The antibody fragment covered a surface of the biofilm growth-associated repressor formed by two separate stretches of its sequence. One ran from a helix through a proline-containing loop into the next helix, while the other lay along the helical region near the C terminus. Together they presented nonpolar side chains, exposed backbone groups and charged residues. No experimental measurements were involved, and all structures and binding effects described here were predicted by computation.

The target sequence was: MKQATDFKLDPMDAAATEAAELLKALSNPGRLRILCALVPGEMSVGDLETALGASQSYVSGQLLRLRNEGLVSCTRDGRNIRYHLADPRVRPLLERIYDIFCPVP

The starting antibody Fv was: VH: QVQLVQSGAEVKKPGASVKVSCKASGYTFTFFAINWMRQAPGQGLEWMGWIFVKYGLTKYADKFQGRVTFTLDTSISTAYMELSRLRSDDTAVYYCARPLGRLRLVLAYWGQGTLVTVSS VL: DVVMTQSPLSLPVTLGQPASISCRSSQSVEEGGDTSYLHWYLQKPGQSPQLLIYKASNRLSGVPDRFSGSGSGTDFTLKISRVEAEDVGVYYCMQTVQLPLTFGQGTKLEIK

Antibody residues carry the prefix HC (heavy chain) or LC (light chain), and residues without a prefix belong to the target. Numbering is sequential along each chain and follows no antibody scheme. Each variant was made from, and compared with, the current lead, meaning the best design up to that point.

HC Leu105Val left predicted binding essentially unchanged, and the starting design remained the current lead. The leucine, in CDR-H3, had rested against Val39 and Pro40, whereas the shorter valine reached only Pro40. Elsewhere, HC Phe52 came into contact with Pro40 and Met43, and HC Arg104 formed a salt bridge with Glu95, which may have offset the lost packing.

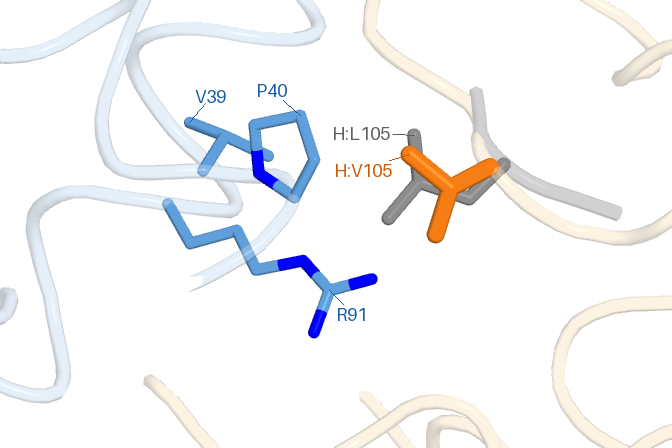
HC Leu105Val, with the old side chain in gray, the new one in orange, and target residues Val39, Pro40 and Arg91 in blue. Here and below, any dashes link polar atoms that lie close in one sampled model; the text goes by what most predictions agree on, which may be fewer bonds.

HC Leu103Tyr caused a large predicted loss and was discarded. This CDR-H3 leucine had sat among Cys36, Val39, Leu94 and Tyr98, a hydrophobic patch where the two stretches of the target met. The variant could not be placed reliably on the target, so its contacts were unknown. A longer, rigid ring ending in a hydroxyl may have been too much for a space that accommodated leucine.

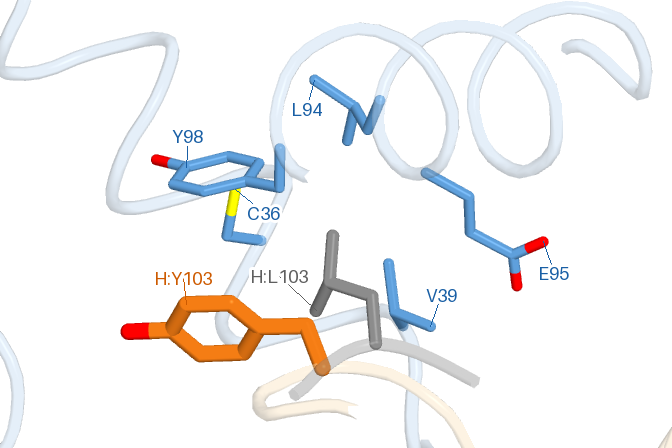
HC Leu103Tyr with target residues Cys36, Val39, Leu94, Glu95 and Tyr98.

LC Thr96Tyr gave a predicted gain and became the current lead. The threonine, in CDR-L3, had engaged the target through a hydrogen bond from its own backbone to Arg91. Tyrosine preserved that bond, lay against Pro40 and hydrogen-bonded to the proline's backbone. Its greater reach probably let it span the gap to the target loop, where a ring and a hydroxyl could each find a partner.

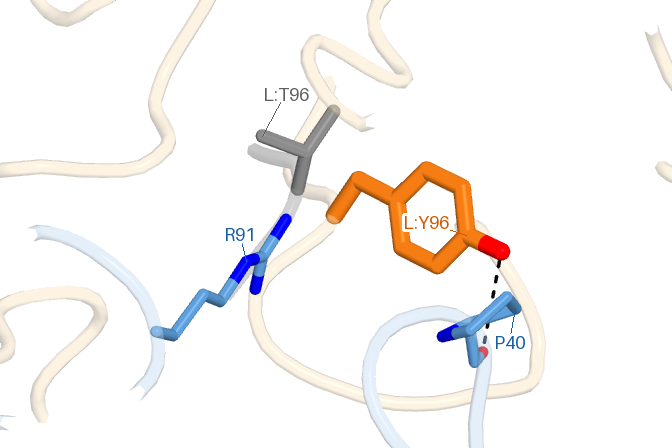
LC Thr96Tyr beside target residues Pro40 and Arg91.

LC Gly32Arg + LC Tyr37Leu led to a large predicted loss, and neither change was kept. In CDR-L1, the glycine had formed a main-chain hydrogen bond with the backbone of Pro88. The tyrosine had packed against Arg91 and Glu95 and hydrogen-bonded to the latter. No dependable model of the new complex emerged. Arginine may have crowded the close backbone approach, and leucine lacked the hydrogen-bonding hydroxyl, but the two effects could not be separated.

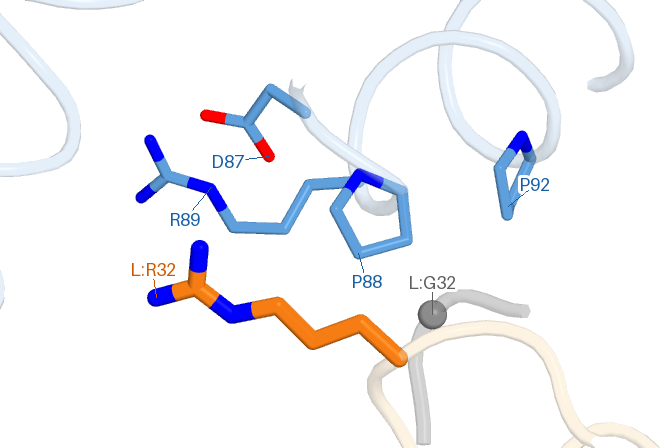
LC Gly32Arg with target residues Asp87, Pro88, Arg89 and Pro92.

With HC Leu57Tyr, the result was a predicted loss, so leucine stayed. In the current lead, this CDR-H2 residue touched Asp47, Thr50 and Ala51 along a target helix. Tyrosine contacted Met43 and Asp47 and hydrogen-bonded to the aspartate, but gave up Thr50 and Ala51. The new bond, which had to compete with water, apparently did not repay the loss of aliphatic packing along the helix.

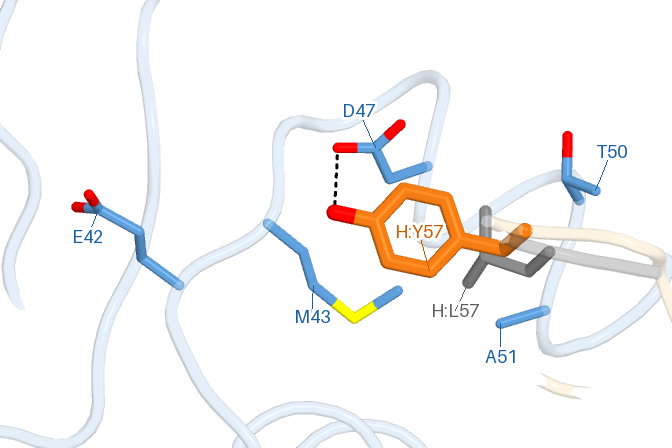
HC Leu57Tyr among target residues Glu42, Met43, Asp47, Thr50 and Ala51.

HC Phe32Val also brought a predicted loss and was set aside. The CDR-H1 phenylalanine had leaned on Val104, close to the target's C terminus, while valine made no consistent contact. Because both side chains were nonpolar, the difference most likely lay in the reach and broad surface of the ring.

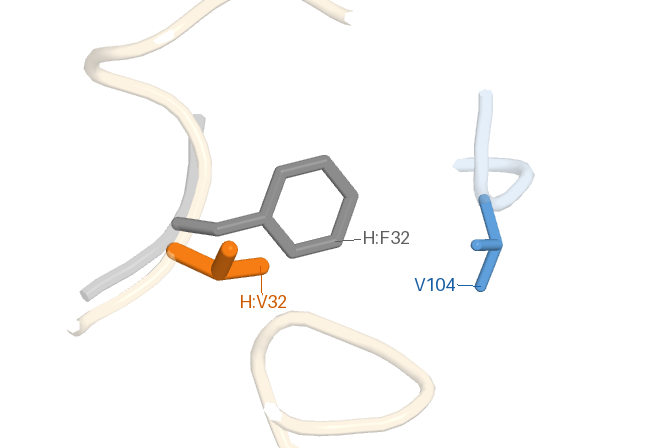
HC Phe32Val with target residue Val104.

LC Glu31Leu produced a predicted gain and was carried forward alongside LC Tyr96. In the current lead, the CDR-L1 glutamate had touched only Pro88. Leucine extended this packing to Arg91 and Pro92, and the backbone of LC Val97 recovered a hydrogen bond to Arg91 seen in the starting design. Proline rings and the aliphatic stem of arginine offer a largely nonpolar surface, which plausibly suited leucine better than a carboxylate despite the nearby positive charge.

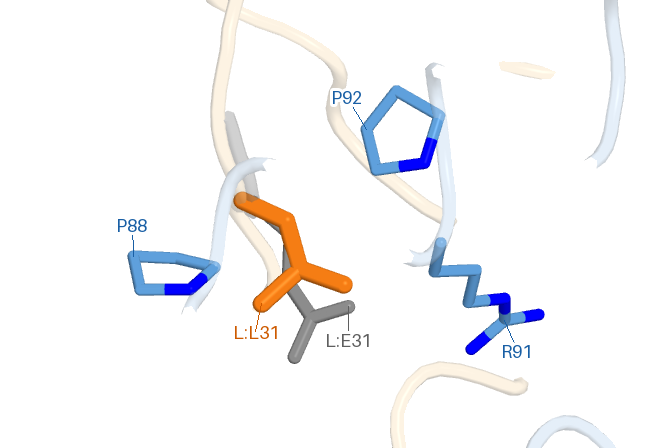
LC Glu31Leu beside target residues Pro88, Arg91 and Pro92.

HC Trp50Gly was rejected after a large predicted loss. The tryptophan, in CDR-H2, had lain against Pro40, and without it the antibody's position on the target was uncertain. Removing the entire indole probably left a cavity beside the proline, and it may also have deprived neighbouring antibody loops of support.

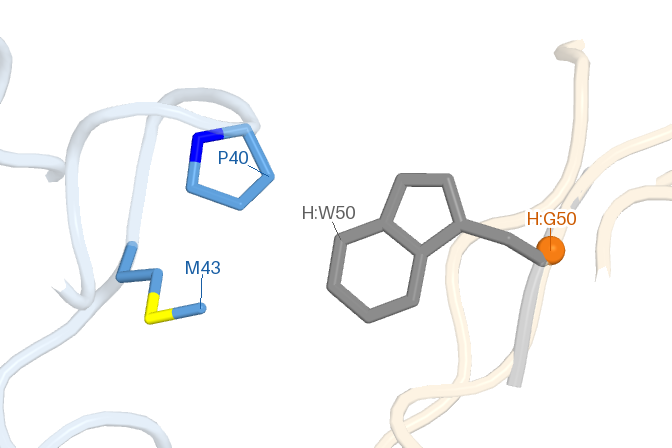
HC Trp50Gly, superimposed on the earlier design's pose, with target residues Pro40 and Met43.

For LC Leu31Met + LC Tyr96Asp, a predicted loss left the current lead in place. Methionine retained contact with Arg91 and Pro92 but not Pro88. Aspartate kept the backbone hydrogen bond to Arg91 and added a salt bridge to it, while forfeiting the tyrosine's packing and hydrogen bond at Pro40. The charge pair seemed insufficient to replace what was lost, although neither change could be blamed alone.

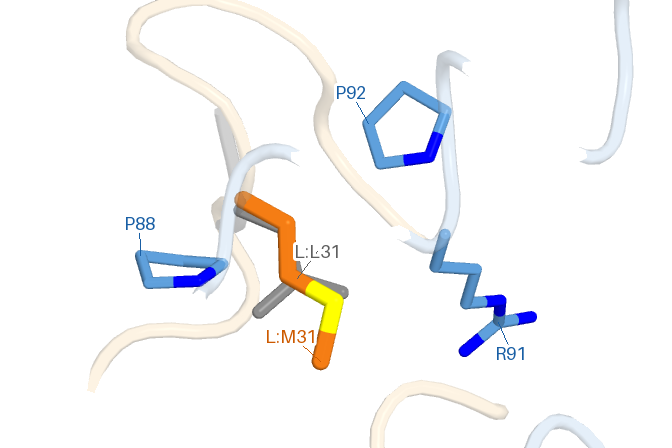
LC Leu31Met with target residues Pro88, Arg91 and Pro92.

LC Leu31Val likewise showed a predicted loss and was not retained. Valine still met Pro88 and Pro92 but no longer reached Arg91, and the backbone hydrogen bond from LC Val97 to that arginine disappeared. Nonpolar character alone thus appeared insufficient here. The extra length of leucine may have helped hold Arg91 in position for the neighbouring bond.

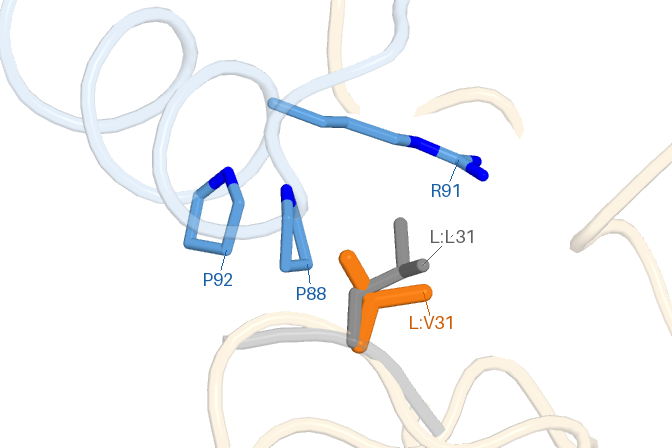
LC Leu31Val with target residues Pro88, Arg91 and Pro92.

HC Ala33Leu yielded a predicted gain and joined the current lead. The small CDR-H1 alanine had made no persistent contact with the target. Leucine reached Pro40, and HC Phe52 additionally settled against Met43. The larger side chain probably filled unused space beside the target loop, enclosing the proline more completely in nonpolar surface.

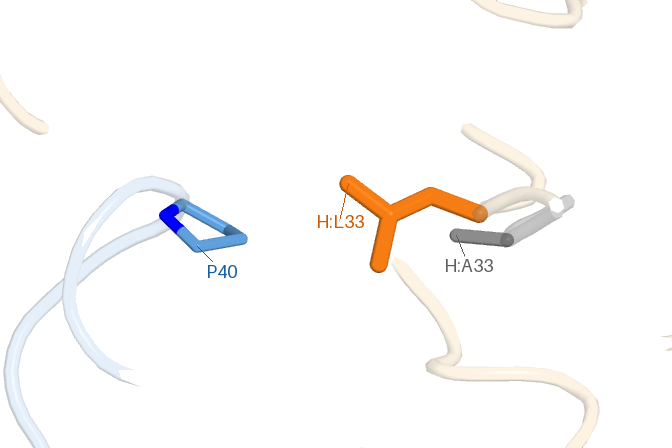
HC Ala33Leu beside target residue Pro40.

HC Arg104Ile made no appreciable difference to predicted binding and was not adopted. The CDR-H3 arginine had formed a salt bridge with Asp99, whereas isoleucine packed against Glu95. Either the new contact compensated for the old one, or the salt bridge had contributed little.

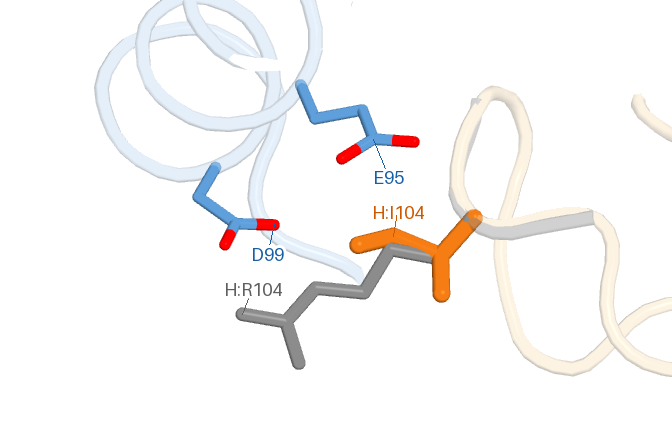
HC Arg104Ile with target residues Glu95 and Asp99.

HC Arg102Tyr + HC Leu103Ser incurred a large predicted loss, and the current lead stood. Tyrosine maintained the arginine's contact with Tyr98 and added a hydrogen bond to the backbone of Cys36. Serine still touched Glu95 and Tyr98 and hydrogen-bonded to Asp99, but the leucine's contacts with Cys36, Val39 and Leu94 were gone. The bond from LC Val97 to Arg91 was lost as well. Vacating the hydrophobic patch was a plausible cause, consistent with the sensitivity seen in HC Leu103Tyr, although the paired changes prevented a firm assignment.

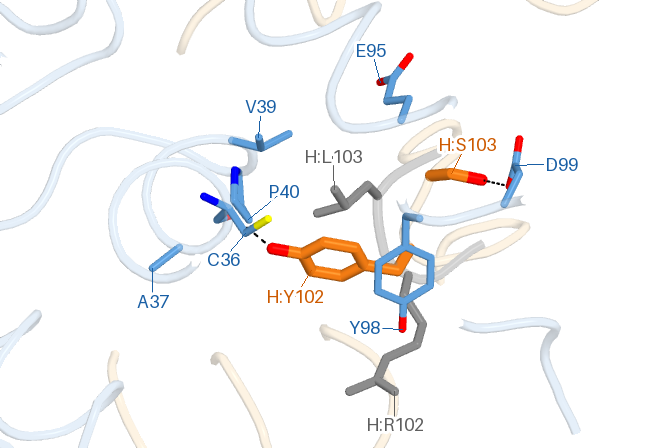
HC Arg102Tyr + HC Leu103Ser with target residues Cys36, Ala37, Val39, Pro40, Glu95, Tyr98 and Asp99.

After HC Arg104Ser, predicted binding stayed about level, and arginine was retained. Serine gave up the salt bridge with Asp99 and only grazed Glu95. With so little to replace it, the bridge appeared to offer little net benefit, as often happens when charged groups can interact equally well with water.

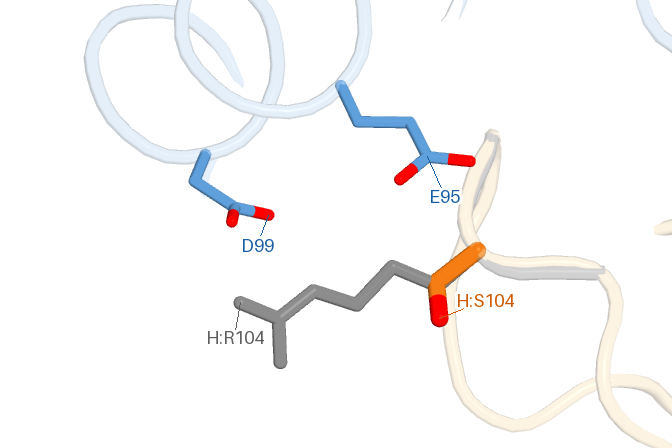
HC Arg104Ser with target residues Glu95 and Asp99.

HC Phe52Trp + HC Leu57Ile delivered a predicted gain, and both CDR-H2 changes entered the current lead. Tryptophan kept the phenylalanine's contacts with Pro40 and Met43 and extended to Ala37. Isoleucine kept the leucine's contacts with Asp47 and Thr50 and added Met43, which HC Trp50 now touched too. The broader ring and altered branching probably tightened the packing around the methionine, though the contribution of each change was unresolved.

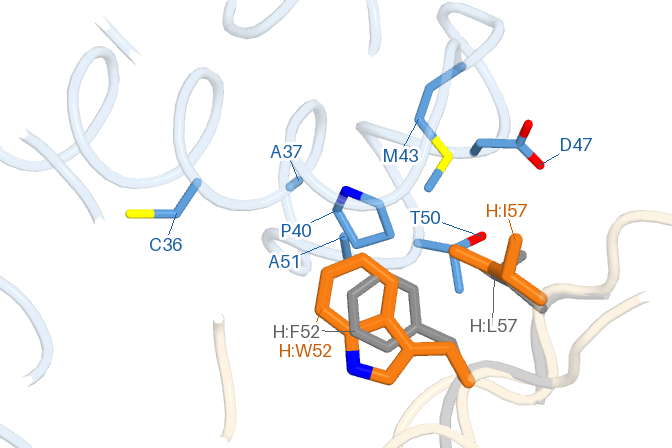
HC Phe52Trp + HC Leu57Ile with target residues Cys36, Ala37, Pro40, Met43, Asp47, Thr50 and Ala51.

HC Arg104Asn was neutral in the predictions and did not displace the current lead. The salt bridge with Asp99 disappeared, and asparagine found no stable partner on the target. Together with the isoleucine and serine variants, this suggested that the interface depended little on this side chain.

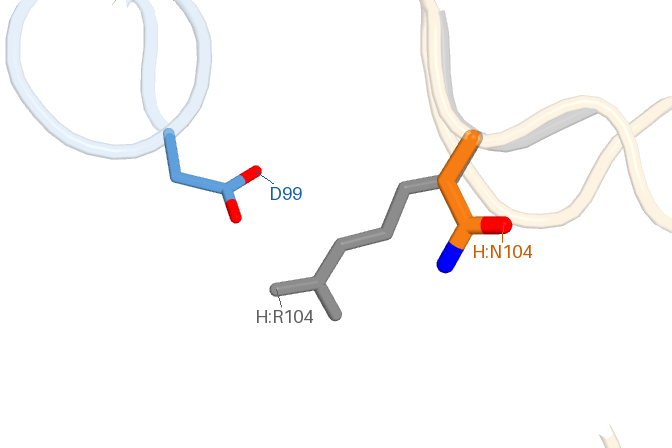
HC Arg104Asn with target residue Asp99.

The best design overall carried HC Ala33Leu + HC Phe52Trp + HC Leu57Ile + LC Glu31Leu + LC Thr96Tyr. It showed a large predicted gain over the starting antibody, and its interface was modelled with confidence.

Its sequence was: VH: QVQLVQSGAEVKKPGASVKVSCKASGYTFTFFLINWMRQAPGQGLEWMGWIWVKYGITKYADKFQGRVTFTLDTSISTAYMELSRLRSDDTAVYYCARPLGRLRLVLAYWGQGTLVTVSS VL: DVVMTQSPLSLPVTLGQPASISCRSSQSVELGGDTSYLHWYLQKPGQSPQLLIYKASNRLSGVPDRFSGSGSGTDFTLKISRVEAEDVGVYYCMQYVQLPLTFGQGTKLEIK

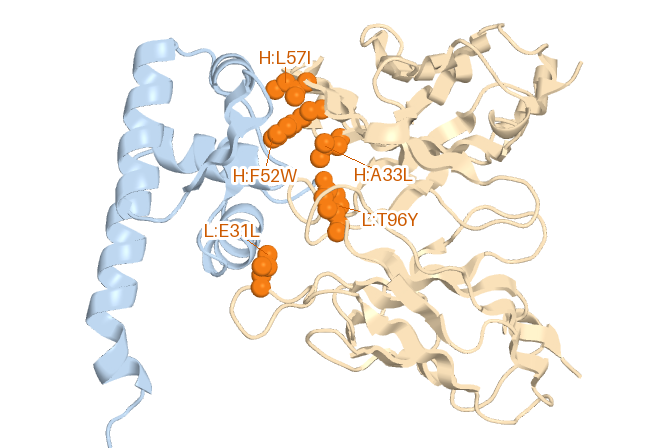
The whole final complex, with the target in pale blue, the antibody in pale orange and the side chains that differ from the start as orange spheres.

Taken together, the predictions favored closely fitted nonpolar packing in three neighbouring regions. Around Pro40 and Met43, they favored large hydrophobic side chains: HC Leu33, HC Trp50 and the pairing of HC Trp52 with HC Ile57, joined by LC Tyr96, which also hydrogen-bonded to the target backbone. At the patch formed by Cys36, Val39, Leu94 and Tyr98, they favored the medium-sized aliphatic HC Leu103. Over Pro88, Arg91 and Pro92, they favored LC Leu31, which was long enough to span that surface, with LC Gly32 and LC Tyr37 left intact nearby. Beyond these regions, the ring of HC Phe32 was preferred for reaching Val104, while HC Arg104 tolerated varied replacements and HC Leu105 tolerated valine. The predictions disfavored shrinking HC Trp50, HC Phe32 or LC Leu31, putting tyrosine at HC position 57 or 103, and trading established packing for a new hydrogen bond or salt bridge.